# Fitting an antibody to the loops of NirD

The site considered here on NirD, the small subunit of nitrite reductase from Actinomycetes, poses a problem of mixed chemistry. It consists mostly of loops, which present hydrophobic side chains, exposed backbone and charges of both signs. A binder must cover the nonpolar surface while compensating any polar groups that it takes out of water.

The target sequence is: MTVELQVAEGWLTVCELSALVPGRGVAALLPDGSQAAVFVDRKGRAYAIGNQDPFTGAHVLSRGLVGSAAGRAFVASPLLKQRFDLESGRCLDDDEVAVRTFPVRTAATSA

The starting antibody Fv is: VH: QVQLQQWGAGLLKPSETLSLTCAVYGGRFSSRQLSWIRQPPGKGLEWIGEIIHRGLMRYNPSLKSRVTMSVDTSKNQFSLKVSSVTAADTAVYFCARWRWASSESNVWGKGTTVTVSS VL: QSVLTQPPSASGTPGQRVSISCSGSSSDFESMSVWWYQQLPGTAPKLLIFNDNQRPSGVPDRFSGSKSGTSASLAISGLRSEDEADYYCAALDISELAYVFGTGTKVTVL

The predicted pose of the binder on its target:
């Protein structure tokens, strides 16, 4: 099983699903030079957001602490601790800030 | 449009405390990251520290023991104190606001020249 | 503490392209994003580039930024006499949670 992100060129394979552990993100380099952070929750749902922390500019969100609030998954930046909703990309601590989101799917590894 | 106005004492003797204030106009204070940066004569820029939302403060480690920043939210003011100054603290001091996600949040004050006598 | 190293000077004639490098001393630089400032004599710095390669409104498209591996670059195409200034890169030192400015580059227009 692979994890794929939707980008402008179509679906991009970024990792094996087995590389994702609930609560731990994985960073992926995209063709445009940007980075995505990929997460899985305890129910097996995958999420992808931009890896860049918009408060510091550092590419670190994949290293953040995953949690939930009101049934919605978030990641907290490891640096300044702002929280980002994994589905919408919105910052829970500053309504003027958001990160990029990506559609995610899983696919069989046999082509 | 956010504007920054700054003021404070410009001439100090060694061992005194430098005190500078920056006022924020044209925007809500809580949505702004505020920093102090200094530039010694003929030299480059040095970040001193910043205040971000919820009162979180971060300081340049090389200055941390001598620097205090404070906020008066009722006046939209952001202050810097540098204790035990020496001639090495002679510089132009800028207050600035920036946020990585938006260029509109990158605004600088005009600078305050501080001279510490030798 | 990280150091962002720039050449001390660069020069060109009107119309030429000038490039300024900014290099970090640690592997953390790859995780960092870079912004660039222009400082005219006697003035506060002005933002030219943020997030490695994005221009603020009002900055001409002859200014461009890039970042690859351990180095970032600011390019000025179509050099003009008003571009004579000091230029600084800046980034976050992740290990110390401190912003650092590059050593600075004086651009001279010949």
């Amino acid at each position: 099983m692979t994890v794929e992100l939707q980008v402008a060129e179509g679906w991009l394979t970024v990792c094996e699903l087995s590389a994702l552990v609930p609560g731990r993100g994985v960073a992926a380099l995209l063709p445009d030079g940007s980075q995505a952070a990929v997460f899985v929750d305890r129910k097996g749902r995958a999420y992808a957001i931009g890896n860049q922390d918009p408060f510091t500019g550092a590419h670190v969100l994949s290293r953040g602490l995953v949690g939930s609030a009101a049934g919605r998954a978030f990641v907290a930046s490891p640096l300044l601790k702002q929280r980002f909703d994994l589905e919408s990309g919105r910052c829970l601590d500053d309504d003027e800030v958001a990160v990029r989101t990506f559609p995610v799917r899983t696919a069989a590894t046999s082509a | 449009q956010v504007q920054l106005q700054q003021w404070g004492a410009g001439l100090l003797k060694p061992s005194e405390t430098l005190s500078l204030t920056c006022a924020v106009y044209g925007g809500r204070f809580s949505s702004r990251q505020l920093s102090w940066i200094r530039q010694p004569p003929g030299k480059g820029l040095e970040w001193i520290g910043e205040i971000i939302h919820r009162g979180l403060m971060r300081y340049n480690p090389s200055l941390k023991s001598r620097v205090t920043m404070s906020v008066d939210t009722s006046k939209n003011q952001f202050s810097l104190k540098v204790s035990s100054v020496t001639a090495a603290d002679t510089a132009v001091y800028f207050c600035a606001r920036w946020r990585w996600a938006s260029s509109e949040s990158n605004v600088w004050g005009k600078g305050t020249t501080v001279t510490v006598s030798s | 503490q990280s150091v962002l190293t720039q050449p001390p000077s660069a020069s060109g004639t009107p119309g030429q392209r000038v490039s300024i490098s900014c290099s970090g001393s640690s592997s953390d630089f790859e995780s960092m994003s870079v912004w660039w400032y222009q400082q005219l004599p006697g003035t506060a710095p002005k933002l030219l580039i943020f997030n490695d390669n994005q221009r603020p409104s009002g900055v001409p498209d002859r200014f461009s930024g890039s970042k690859s591996g351990t180095s970032a670059s600011l390019a000025i195409s179509g050099l003009r006499s008003e571009d004579e200034a000091d230029y600084y890169c800046a980034a976050l030192d992740i290990s110390e949670l401190a912003y650092v400015f590059g050593t600075g580059t004086k651009v001279t227009v010949l």

Nothing here has been tested at the bench: the structures and all changes in binding come from computation. Binder residues are marked HC for the heavy chain or LC for the light chain, and unmarked residues belong to NirD. Numbering runs sequentially along each chain and follows no antibody convention.

At the start, the light chain meets the target between Q52 and H59 and also touches L79. The heavy chain covers L80 and directs arginines toward the acidic D93, D94 and E96. Each mutant is made from the working design, meaning the best sequence so far, and is compared with it.

## The light chain at L79 and R63

The first mutant carries LC L97->I, in CDR-L3, and its predicted affinity is higher. Both side chains rest against the target's L79, while elsewhere HC R28 gains packing against E96. Isoleucine branches closer to the backbone and may fit this hydrophobic spot more neatly, although the contacts do not settle the reason. The swap enters the working design.

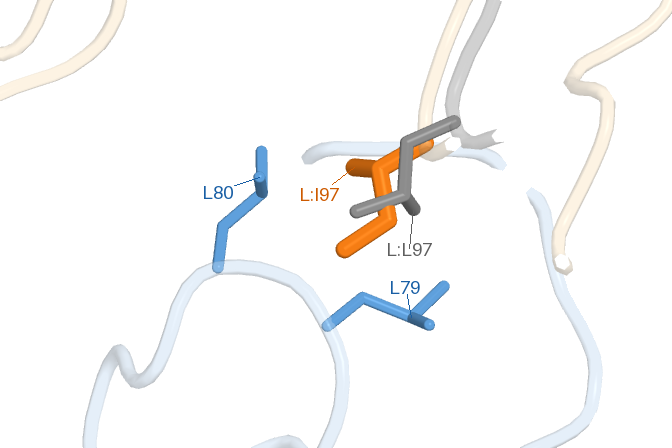
LC L97->I is shown near L79 and L80, with the old side chain in gray, the new one in orange and target residues in blue. In every panel, a dashed line is a polar contact in that particular model; the text follows the consensus of the predictions, so the two can differ.

With LC S31->D, in CDR-L1, predicted affinity increases. Serine donates or accepts a hydrogen bond at R63, a helix residue of the target, whereas aspartate forms a salt bridge with it. The main-chain hydrogen bond to H59 persists, and the packing of HC R28 against E96 disappears. Closer engagement of R63 plausibly helps, though this comparison alone cannot show that the charge is responsible. LC D31 is carried forward.

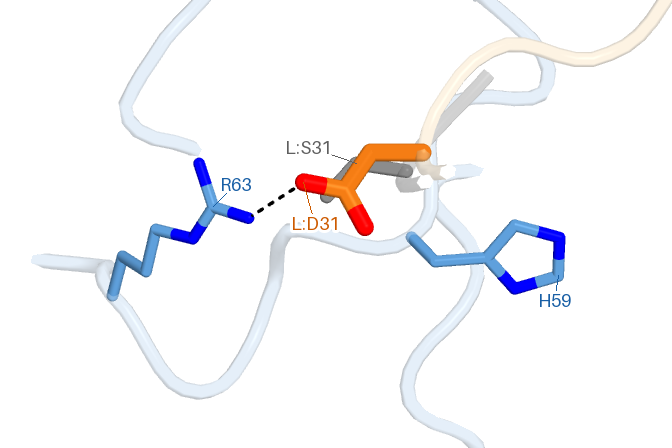
LC S31->D is shown with target residues H59 and R63.

## Around L80, G57 and T56

The swap HC I52->L, in CDR-H2, leaves predicted affinity about the same. Either isomer lies against L80, suggesting that this hydrophobic contact tolerates a change of shape. LC S33 also loses its hydrogen bond to Q52, at no evident cost. The working design keeps HC I52.

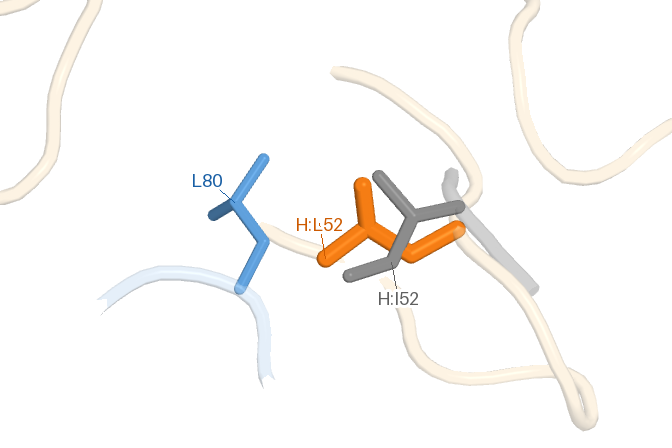
HC I52->L appears beside the target's L80.

For LC S33->G, in CDR-L1, the modelled interaction gets much weaker. Serine sits against G57 and hydrogen bonds to that residue's backbone and to Q52. Glycine offers only a main-chain hydrogen bond to G57. Elsewhere LC L92 loses touch with L79, and a new salt bridge from HC R97 to E96 does not make up the difference. Removing the side chain probably leaves a gap and loosens the loop, so serine stays.

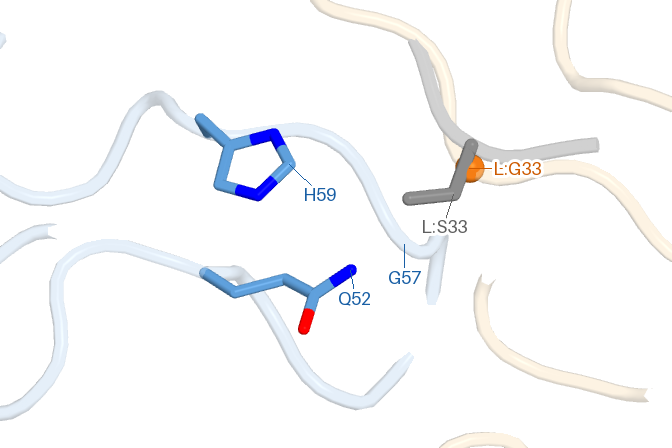
LC S33->G is drawn with Q52, G57 and H59 of the target.

The mutant LC L92->K, in CDR-L3, underperforms badly in silico. Leucine contacts T56 and L79, but with lysine the model cannot place the antibody reliably, so there are no new contacts to inspect. A likely cause is the cost of burying a charge against a largely nonpolar surface. The swap is dropped.

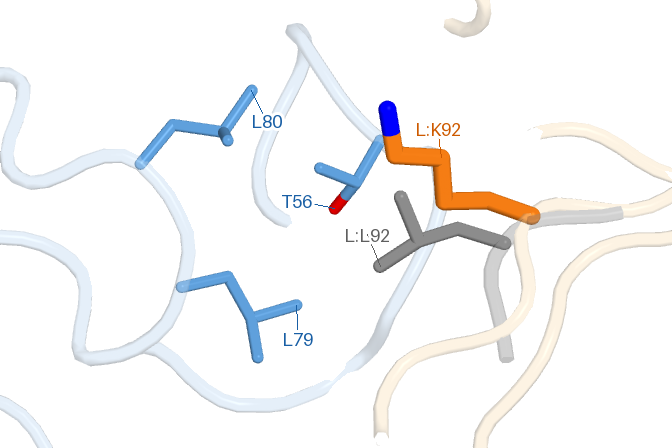
LC L92->K is shown with the target's T56, L79 and L80.

## The light chain near R63 and F55

Reversing a charge with LC D31->R makes little difference to predicted affinity. The salt bridge to R63 goes, yet arginine lies against R63 despite their like charges and keeps the main-chain bond to H59. Heavy-chain contacts shift too: HC R54 loses its salt bridge to D93, HC R28 meets E96, and HC A101 replaces HC W100 against P54. A negative charge therefore seems dispensable here, perhaps because packing against R63 can substitute for ion pairing. Aspartate remains in the working design.

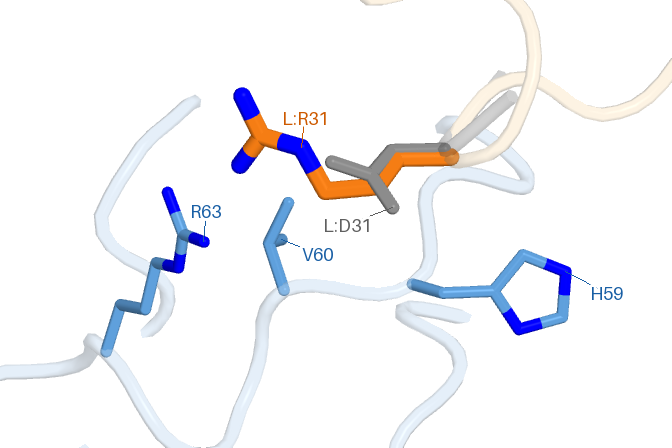
LC D31->R appears with target residues H59, V60 and R63.

After LC Y99->F, in CDR-L3, the modelled interaction is about as strong as before. In the working design, tyrosine only grazes F55, T56 and L80, while phenylalanine, lacking the hydroxyl, settles against T56. Among other shifts, HC I52 and HC H53 gain contact with F55 as HC R99 loses it. The hydroxyl appears to contribute little on balance, and the swap is not adopted.

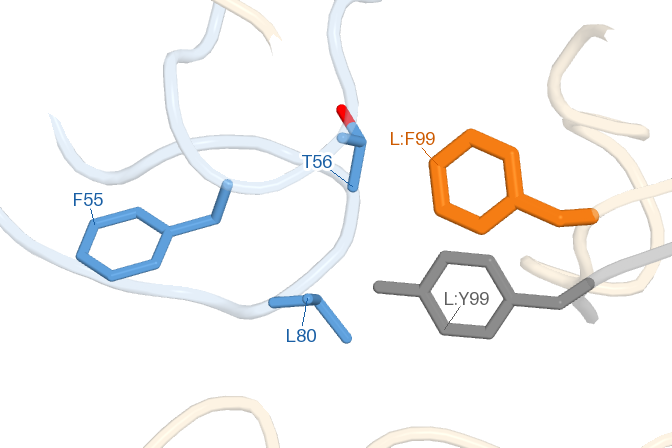
LC Y99->F is drawn near F55, T56 and L80 of the target.

## The heavy chain at the acidic loop

The mutant HC R32->Y, in CDR-H1, performs on a par with the working design in silico. A salt bridge to E96 gives way to a glancing contact, while HC S31, HC W100 and HC A101 pick up packing against D94, Q52 and P54, respectively. These gains may offset the loss. LC S33 also gives up its hydrogen bonds to Q52 and G57, which suggests that they are not the whole value of that serine. HC R32 is retained.

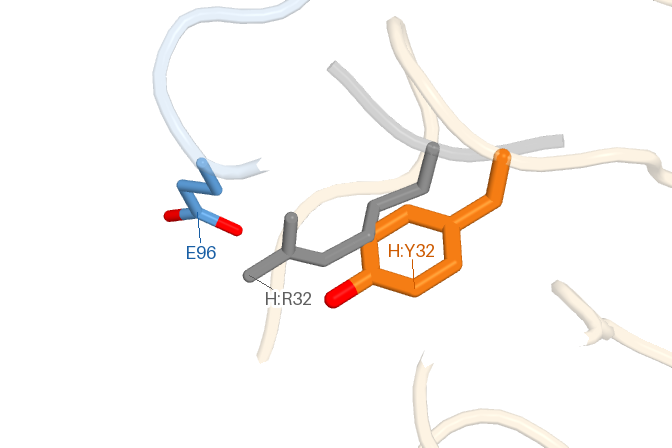
HC R32->Y is shown beside the target's E96.

With HC R54->Y, in CDR-H2, predicted affinity holds roughly steady. Arginine forms a salt bridge with D93 but also lies near the target's positively charged R83, and tyrosine makes no lasting contact at all. An attraction and a repulsion are removed together, and they may nearly cancel. The working design is unchanged.

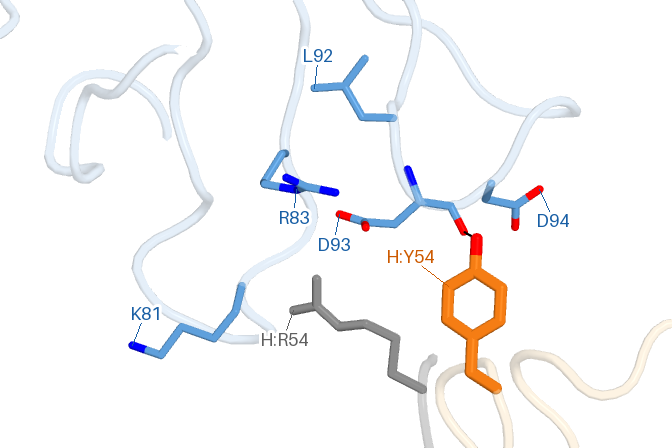
HC R54->Y appears with target residues K81, R83, L92, D93 and D94.

## CDR-L1 along G57 and H59

The swap LC S33->M gives a far lower predicted affinity. Methionine touches G57 and H59 but does not reproduce the hydrogen bonds of serine. Nearby, LC D31 loses both its main-chain bond to H59 and its salt bridge to R63. The longer side chain probably pushes CDR-L1 out of position, showing how a swap can cost a neighbour its contacts. Serine is kept.

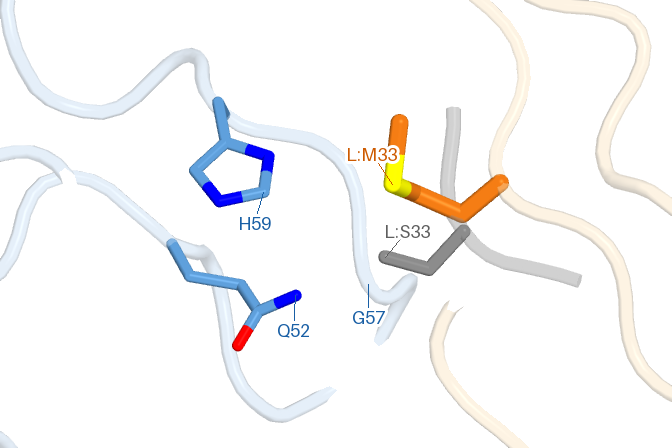
LC S33->M is shown with the target's Q52, G57 and H59.

When the swap is LC S33->D, predicted affinity decreases sharply. No dependable model of the complex emerges to compare with serine's fit against Q52 and G57. Aspartate would presumably bring extra bulk and a poorly solvated charge close to the target backbone. Taken together, glycine, methionine and aspartate point to a need for a small, uncharged side chain that still fills the space. The working design retains LC S33.

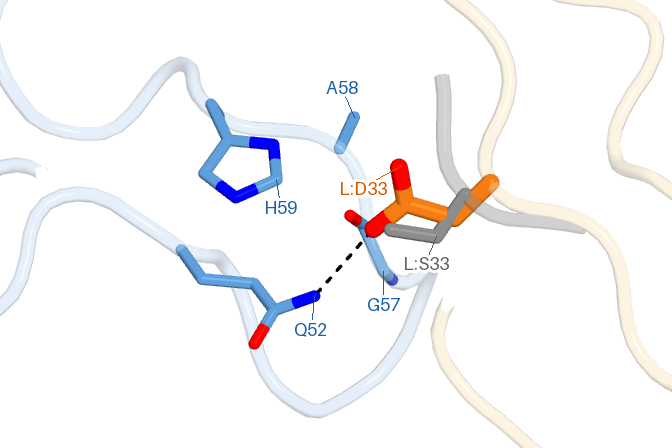
LC S33->D is drawn with target residues Q52, G57, A58 and H59.

For LC D31->Y, the modelled interaction gets weaker. Tyrosine merely brushes G57, A58 and H59, with neither the salt bridge to R63 nor the main-chain bond to H59, and LC L92 loses contact with L79. Serine, aspartate and arginine all preserve that main-chain bond and reach R63, so the bulky ring may be incompatible with this arrangement. Aspartate stays.

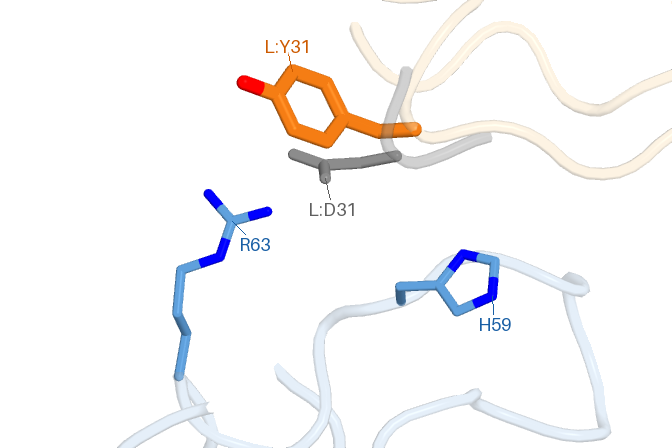
LC D31->Y appears near H59 and R63 of the target.

## CDR-L3 at T56, L79 and L80

The mutant LC L92->F outperforms the working design in silico. Phenylalanine keeps leucine's contacts with T56 and L79 and also reaches L80. Its larger, flat side chain probably covers more of this hydrophobic patch without burying a polar group. LC F92 joins the working design.

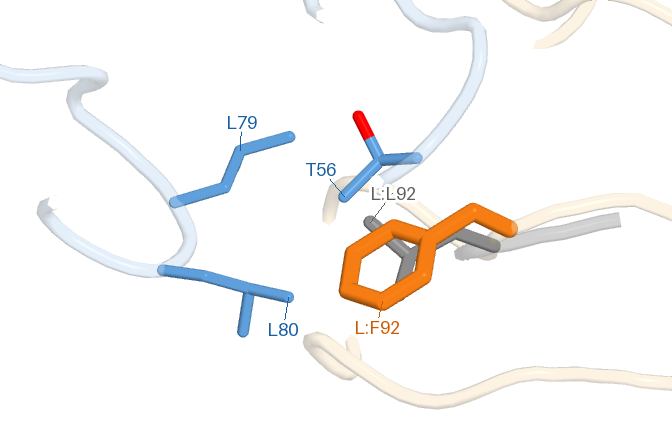
LC L92->F is shown with target residues T56, L79 and L80.

With LC F92->S, predicted affinity is much lower. Phenylalanine spans T56, L79 and L80, whereas the serine mutant yields no trustworthy bound structure. A small polar side chain would be expected to leave the patch uncovered. The results for leucine, lysine, phenylalanine and serine all fit a requirement for hydrophobic bulk, and phenylalanine is retained.

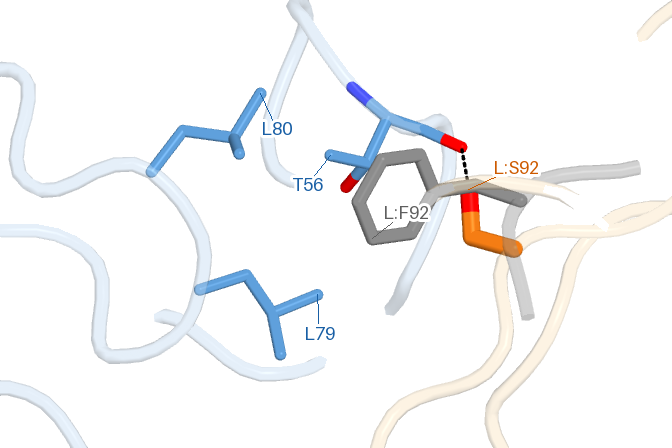
LC F92->S is drawn beside the target's T56, L79 and L80.

## CDR-H1 at D93, D94 and E96

The swap HC R32->Y, now made alongside LC F92, again leaves predicted affinity essentially unchanged. In this background arginine lies against D93 and D94 and hydrogen bonds to the backbone of D93. Tyrosine only skims E96, while HC R28 gains contact with E96 and HC H53 loses contact with K81. Arginine's change of partners between backgrounds suggests a loose, adaptable part of the interface. The swap is not carried forward.

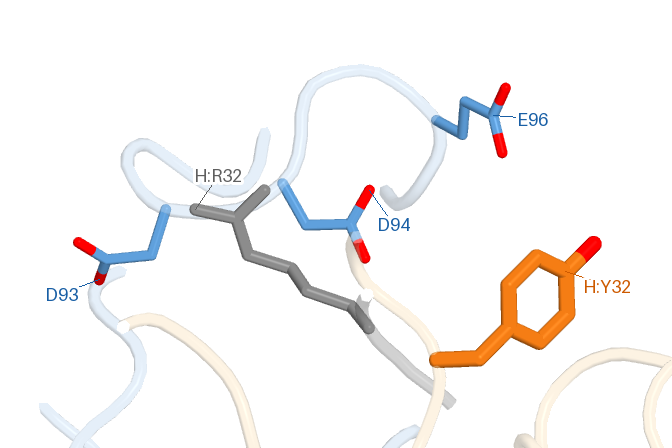
HC R32->Y is shown with D93, D94 and E96 of the target.

## The whole interface

The best design overall combines LC L97->I + LC S31->D + LC L92->F. Its predicted affinity is far higher than that of the start, and its interface is modelled with moderate confidence.

Its sequence is: VH: QVQLQQWGAGLLKPSETLSLTCAVYGGRFSSRQLSWIRQPPGKGLEWIGEIIHRGLMRYNPSLKSRVTMSVDTSKNQFSLKVSSVTAADTAVYFCARWRWASSESNVWGKGTTVTVSS VL: QSVLTQPPSASGTPGQRVSISCSGSSSDFEDMSVWWYQQLPGTAPKLLIFNDNQRPSGVPDRFSGSKSGTSASLAISGLRSEDEADYYCAAFDISEIAYVFGTGTKVTVL

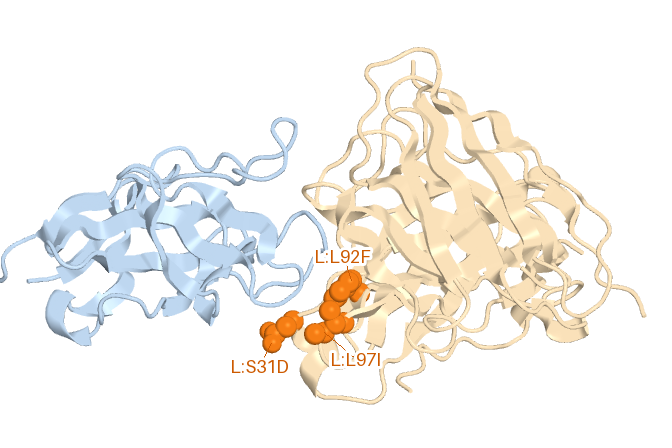
The whole complex is shown with NirD in pale blue, the binder in pale orange and the side chains that differ from the start as orange spheres.

The predictions favor a binder anchored through CDR-L3 and CDR-L1. LC position 92 needs a large hydrophobic side chain over T56, L79 and L80, with phenylalanine the best of those tried, and isoleucine is preferred to leucine at LC position 97. LC position 33 calls for serine, fitted closely against G57 and Q52. At LC position 31, aspartate and arginine do about equally well, each reaching R63 while preserving the main-chain bond to H59.

The heavy chain supplies hydrophobic contact with L80, where either isoleucine or leucine serves at HC position 52. It also pairs HC R97 and HC R99 with E96, although no mutant tests those residues. HC R32 and HC R54 each tolerate tyrosine, and LC Y99 can lose its hydroxyl. The choices that the predictions disfavor are lysine or serine at LC position 92, tyrosine at LC position 31, and removing, enlarging or charging the side chain at LC position 33.